The target was the bacterial damage-inducible protein DinB.

Target sequence: MDINDFRRLFVYDAWANHEALVALRAAEAKPPRSLQFMAHIVAAERLWLERLEQRAQTLPVWPDFTVEQCDSQAAEQSLHWKNFLEAISDAKLSSEITYTNSKGENWTSRVDDVLLHVIMHSAYHRGQVASDMRAAGFTPAHTDFIHAVRHGFVE

Starting binder sequence: SKRRLTMADVLEFMQRTSDINDQMAAELEAVKKKLEANGYAEKDIEERDAIVAKYDAKFEKLFNEFFN

Co-folded model of the target and the binder:
């Protein structure tokens, strides 16, 4: 995968997070698990960007956010991710970063593996959000990748 | 070391999460009918919660399959 593949995936990811938050905001009573998963998505995406930029962690990975706080975080992070991905080249994708996980263990990971982890981790948790929304009696967002492509949200 | 994931692998993962959501939606619709018919009886609430737990495990298993 090259940097253009990742830029395309992160345009999708930002759109999908936005759509999921629109649906969650429209729910008259916010399903607690759906809100917790959306908060986790935005907190995890922030943490990974902090690690990629060698900055300290600023949020717990399961923050107690309102929908409005999730919206603010998602919007800010979408711009930061776009700027990060515009600033790196294909050569950077095989480079490594070092970080400490929540258990205090030191890890080294390739940049491209981190980017894939973010995309797939967020998609996995958005699946849980969609399921929880439906279980609570609300209509979840339609965030299938092919749906986004068909409707021109992703090129 | 793990093999490099391709764009096709990522698209497969996303399709499989969509398939899991569709399967769960069908089971939740059946339980919703029971809940409405039985006045939200505790047994039917427990069934709904068990469906949620089952599909949470399916999502986690799918994610771990691509990273383990």
């Amino acid at each position: 995968m090259d940097i253009n593949d990742f830029r395309r995936l992160f345009v999708y990811d930002a759109w999908a997070n936005h759509e999921a938050l629109v649906a969650l905001r429209a729910a008259e009573a916010k399903p607690p698990r759906s809100l917790q998963f959306m908060a986790h998505i935005v907190a995890a995406e922030r943490l990974w960007l902090e690690r990629l930029e060698q900055r300290a962690q600023t949020l717990p990975v399961w923050p107690d956010f309102t929908v409005e706080q999730c919206d603010s975080q998602a919007a800010e992070q979408s711009l930061h991710w776009k700027n990060f991905l515009e600033a790196i080249s294909d050569a950077k994708l095989s480079s490594e970063i070092t970080y400490t996980n929540s258990k205090g263990e030191n890890w080294t990971s390739r940049v491209d593996d981190v980017l894939l982890h973010v995309i797939m981790h967020s998609a996995y948790h958005r699946g849980q959000v969609a399921s929880d929304m439906r279980a609570a009696g609300f209509t979840p967002a339609h965030t299938d990748f092919i749906h986004a492509v068909r409707h021109g949200f992703v090129e | 070391s793990k093999r490099r994931l391709t764009m096709a692998d990522v698209l497969e993962f996303m399709q499989r999460t969509s398939d899991i959501n569709d399967q769960m939606a069908a089971e939740l619709e059946a339980v919703k009918k029971k809940l409405e018919a039985n006045g939200y009886a505790e047994k039917d609430i427990e069934e709904r919660d068990a469906i949620v737990a089952k599909y949470d495990a399916k999502f986690e298993k799918l994610f771990n399959e691509f990273f383990n």

All structures and effects on binding described here were computed by a structure prediction model, not measured in a laboratory.

## Trial 1: Phe67Leu

Phe67Leu, near the end of the binder's second helix, left predicted binding about the same as for the starting design, which remained the parent sequence. Phenylalanine had packed against target His117 and Met120, whereas leucine kept only Met120. Elsewhere, binder Arg48 gained a contact with target Ala135. The aromatic ring appeared dispensable here.

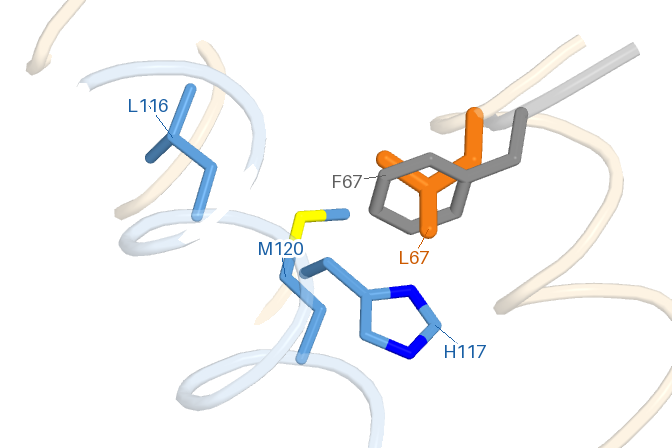
Phe67Leu is shown with the old side chain in gray, the new one in orange, and target Leu116, His117 and Met120 in blue. Throughout, dashed lines are the polar contacts of just the one model drawn; the text goes by what most predictions agree on, which may be fewer bonds.

## Trial 2: Phe63Met

Predicted binding was weaker with Phe63Met, one helical turn earlier, and the replacement was dropped. The ring had rested against target His117, Met120, His121 and Tyr124. Methionine lost His117, and binder Phe59 lost target Gln128, suggesting that a flexible chain filled this largely aromatic patch less well.

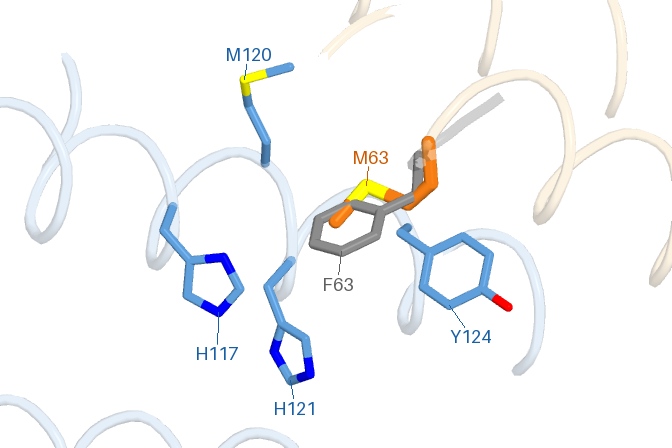
Phe63Met is shown with target His117, Met120, His121 and Tyr124.

## Trial 3: Arg4Met

Arg4Met, in the binder's N-terminal loop, weakened predicted binding and was not kept. Arginine had formed salt bridges with target Asp112 and Asp113 while lying against the like-charged Arg110. Methionine only grazed Arg110 and Asp112. A new salt bridge from binder Lys2 to target Asp113 apparently did not make up the loss.

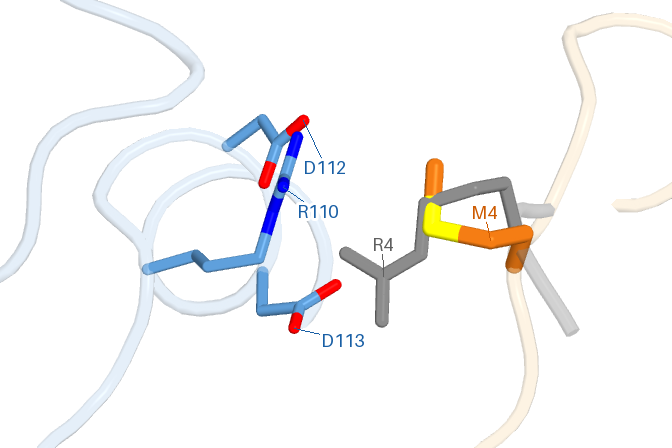
Arg4Met is shown beside target Arg110, Asp112 and Asp113.

## Trial 4: Phe59Leu

Phe59Leu, in the second helix, made little difference to predicted binding, so the parent sequence was retained. Leucine touched target Tyr124, Gly127 and Gln128, as phenylalanine had, which may explain the tolerance. Binder Arg48 and Glu60 also gained contacts with target Ala135 and Tyr124, respectively.

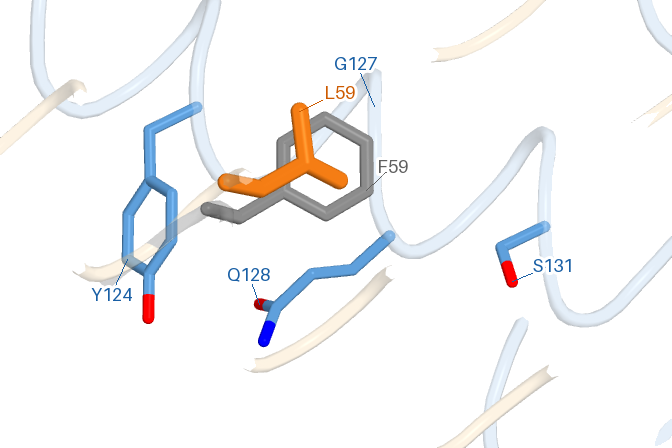
Phe59Leu is shown with target Tyr124, Gly127, Gln128 and Ser131.

## Trial 5: Leu28Arg

With Leu28Arg in the first helix, predicted binding was far weaker, and leucine stayed. It had packed against target Arg134 and Ala135, but the variant could not be placed reliably on the target. Repulsion from Arg134 was a plausible cause, though no dependable contacts were available to confirm it.

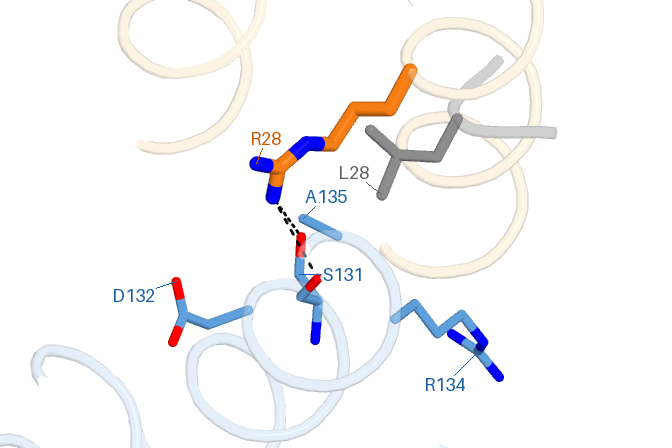
Leu28Arg is shown near target Ser131, Asp132, Arg134 and Ala135.

## Trial 6: Asp56Glu

Asp56Glu, in the second helix, made predicted binding much weaker and was discarded. Aspartate had formed a salt bridge with target Arg33, while the glutamate variant yielded no trustworthy binding arrangement. Because the charge was unchanged, the extra methylene group may have been too much for this site.

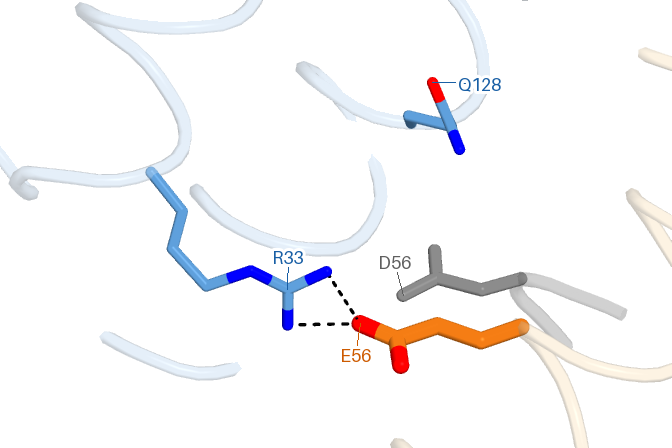
Asp56Glu is shown with target Arg33 and Gln128.

## Trial 7: Ser18Arg

Weaker predicted binding followed Ser18Arg in the first helix, so serine was retained. Its hydrogen bond to target Asp144 gave way to packing and a salt bridge with the same residue. These seemingly favorable contacts did not explain the decline.

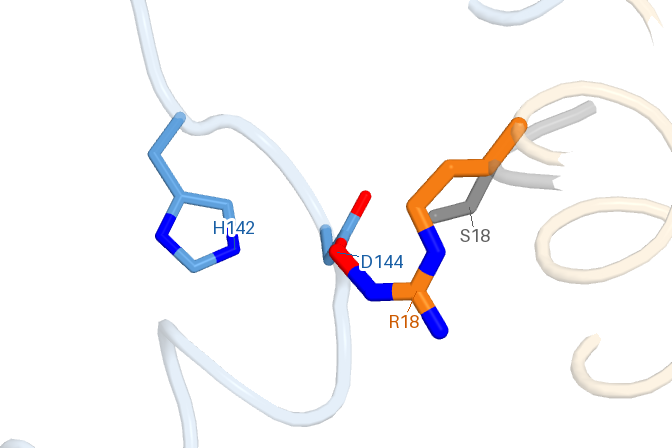
Ser18Arg is shown beside target His142 and Asp144.

## Trial 8: Phe67Met

Phe67Met strengthened predicted binding and entered the parent sequence. Methionine lay against target His117 and Met120, the same partners phenylalanine had. It retained the His117 contact that leucine had lost and may have fitted the surface more closely than phenylalanine, although the contacts alone did not account for the gain.

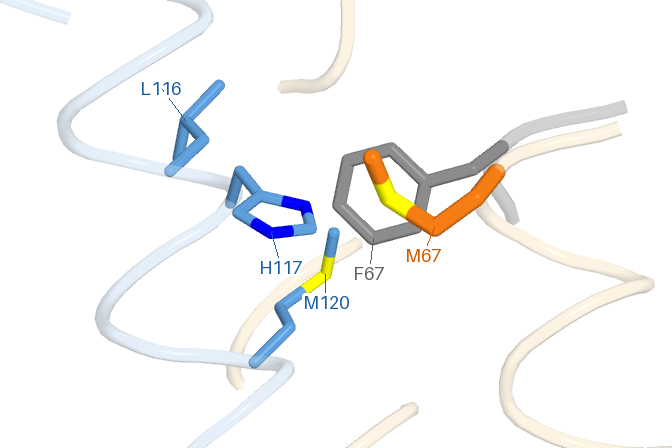
Phe67Met is shown with target Leu116, His117 and Met120.

## Trial 9: Met24Tyr

Met24Tyr, in the first helix, gave weaker predicted binding than the new parent sequence and was not carried forward. Both side chains touched target Ser131. The rigid ring added bulk without finding another partner, but the contacts revealed no clear cause.

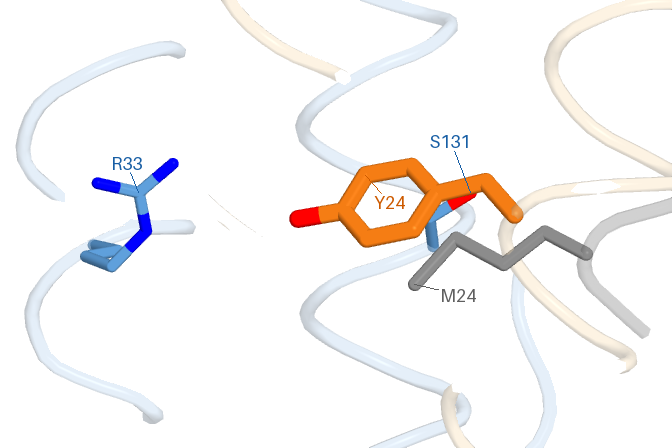
Met24Tyr is shown near target Arg33 and Ser131.

## Trial 10: Phe63Tyr

Predicted binding weakened with Phe63Tyr, and phenylalanine stayed. In this parent sequence it contacted target Met120, His121 and Tyr124. Tyrosine lost Met120, while binder Phe13 gained target Ala123. The added hydroxyl may have displaced the ring, which, alongside the methionine result, suggested a site sensitive to shape.

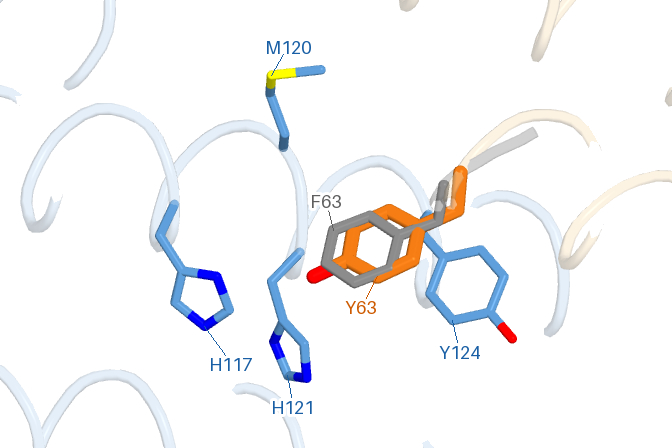
Phe63Tyr is shown with target His117, Met120, His121 and Tyr124.

## Trial 11: Arg4Phe

Arg4Phe produced far weaker predicted binding and was dropped. The salt bridges to target Asp112 and Asp113 disappeared along with the packing against Arg110, and phenylalanine made no lasting contact with the target. Both nonpolar replacements thus pointed to a need for positive charge opposite this acidic pair.

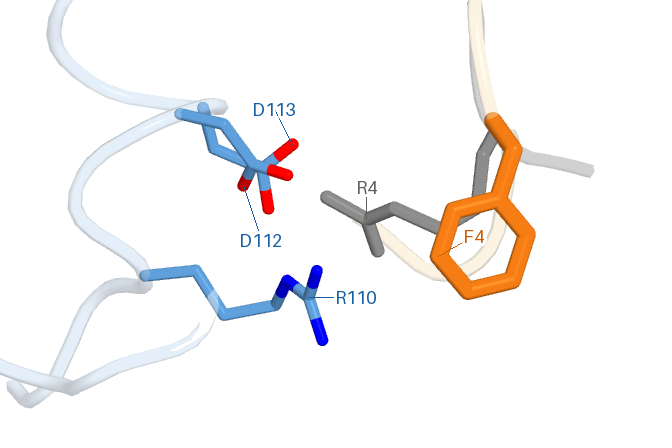
Arg4Phe is shown beside target Arg110, Asp112 and Asp113.

## Trial 12: Met67Trp

With Met67Trp, predicted binding was stronger, and the variant became the parent sequence. Tryptophan kept methionine's contacts with target His117 and Met120 and extended to Asp113 and Leu116. Binder Phe63 also regained target His117. The broad indole ring probably covered surface that the smaller side chains had left exposed.

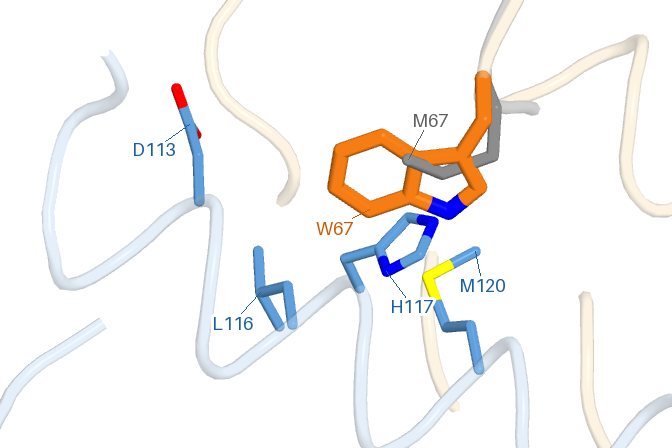
Met67Trp is shown with target Asp113, Leu116, His117 and Met120.

## Trial 13: Thr17Leu

Thr17Leu, in the first helix, gave stronger predicted binding and was carried forward. Threonine had only brushed target Ala123 and Tyr124, whereas leucine packed against Ala123, a plausible match between nonpolar groups.

The wider interface also shifted, so this contact may not have been the whole explanation. Binder Val10 and Met14 gained target Met1 and Ala123, respectively, and binder Asp22 came near the like-charged target Asp144. Binder Leu5 lost target Met120, binder Phe13 lost target Tyr124, and binder Asn21 lost its hydrogen bond to target Ser131.

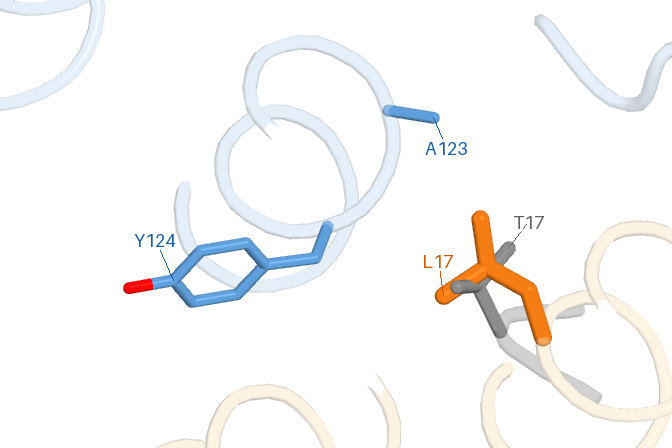
Thr17Leu is shown beside target Ala123 and Tyr124.

## Trial 14: Leu17Met

Leu17Met left predicted binding essentially unchanged, and the parent sequence kept leucine. Methionine contacted target Tyr124 instead of Ala123, which binder Phe13 picked up. Either nonpolar side chain seemed able to span the gap to the target.

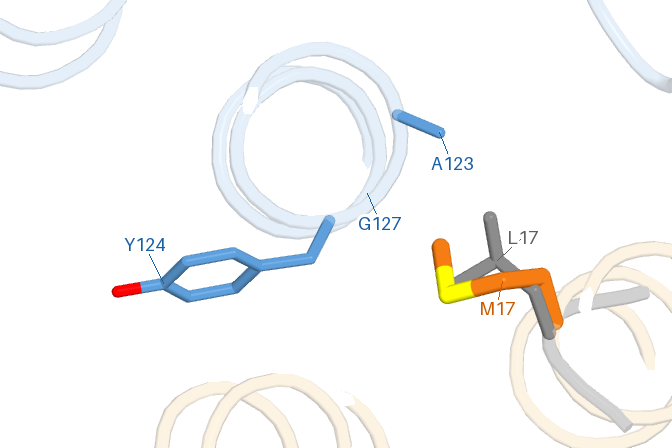
Leu17Met is shown with target Ala123, Tyr124 and Gly127.

## Trial 15: Phe59Arg

Predicted binding held about level with Phe59Arg, which was not adopted. Phenylalanine had touched target Gly127 and Gln128; arginine lay along Tyr124 and Gly127 and hydrogen-bonded to Ser131. Losses elsewhere may have offset this, as binder Met24 left target Arg134 and binder Asp56 lost a backbone hydrogen bond with target Gln128.

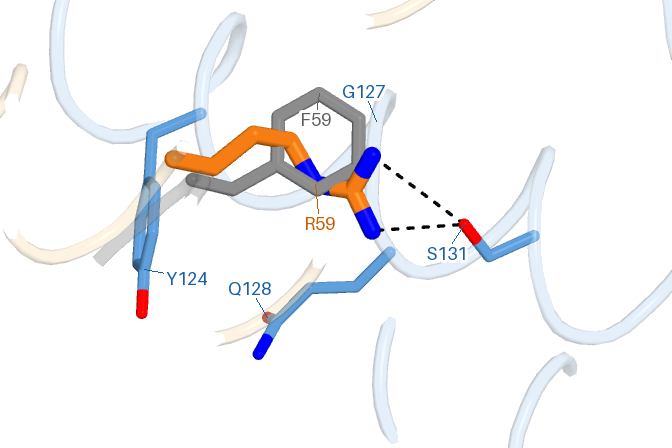
Phe59Arg is shown with target Tyr124, Gly127, Gln128 and Ser131.

## Trial 16: Ser18Tyr

Ser18Tyr led to weaker predicted binding and was not kept. Tyrosine packed against target Asp144 and Ile146 but lacked serine's hydrogen bond to Asp144. Binder Glu60 lost target Tyr124, and binder Asp22 was no longer close to target Asp144. Together with the arginine result, this suggested that the position suited a small hydrogen-bonding side chain.

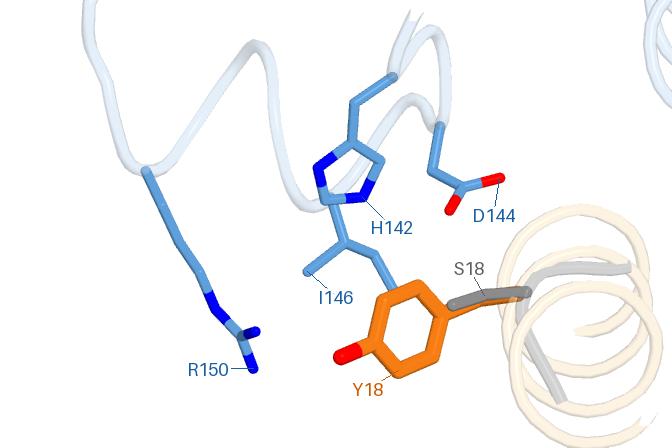
Ser18Tyr is shown near target His142, Asp144, Ile146 and Arg150.

## Final design

The best design carried Thr17Leu/Phe67Trp. Its predicted binding was far stronger than that of the starting binder, and its interface was modelled with confidence.

Final binder sequence: SKRRLTMADVLEFMQRLSDINDQMAAELEAVKKKLEANGYAEKDIEERDAIVAKYDAKFEKLFNEFWN

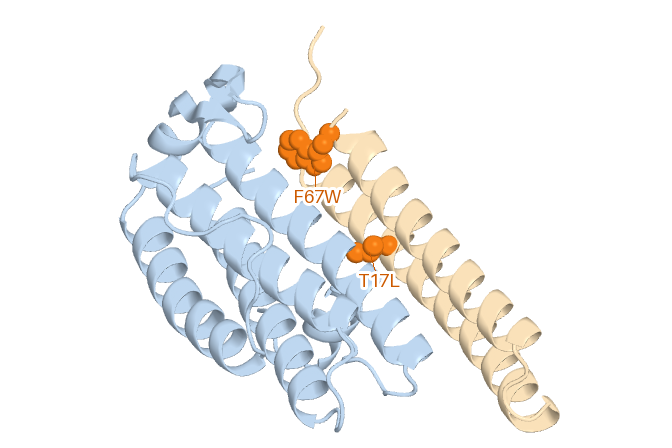
The final complex is shown with the target in pale blue, the binder in pale orange, and the Thr17Leu/Phe67Trp side chains as orange spheres.

## What the predictions favored

The predictions favored nonpolar packing along the target helix from Leu116 to Tyr124. On the binder, this meant tryptophan at position 67, phenylalanine rather than methionine or tyrosine at 63, and leucine or methionine at 17. Position 59 was permissive, accepting leucine or arginine. Binder Leu5, Met7, Val10, Leu11, Phe13, Met14, Ala25 and Phe66 supplied further packing but were not varied.

Among polar contacts, the predictions favored binder Arg4 opposite target Asp112 and Asp113, binder Asp56 opposite target Arg33, and binder Ser18 opposite target Asp144. They argued against nonpolar residues at binder position 4, bulky residues at 18 and tyrosine at 24. The largest predicted losses came from phenylalanine at 4, glutamate at 56, and arginine in place of the leucine at 28, beside target Arg134.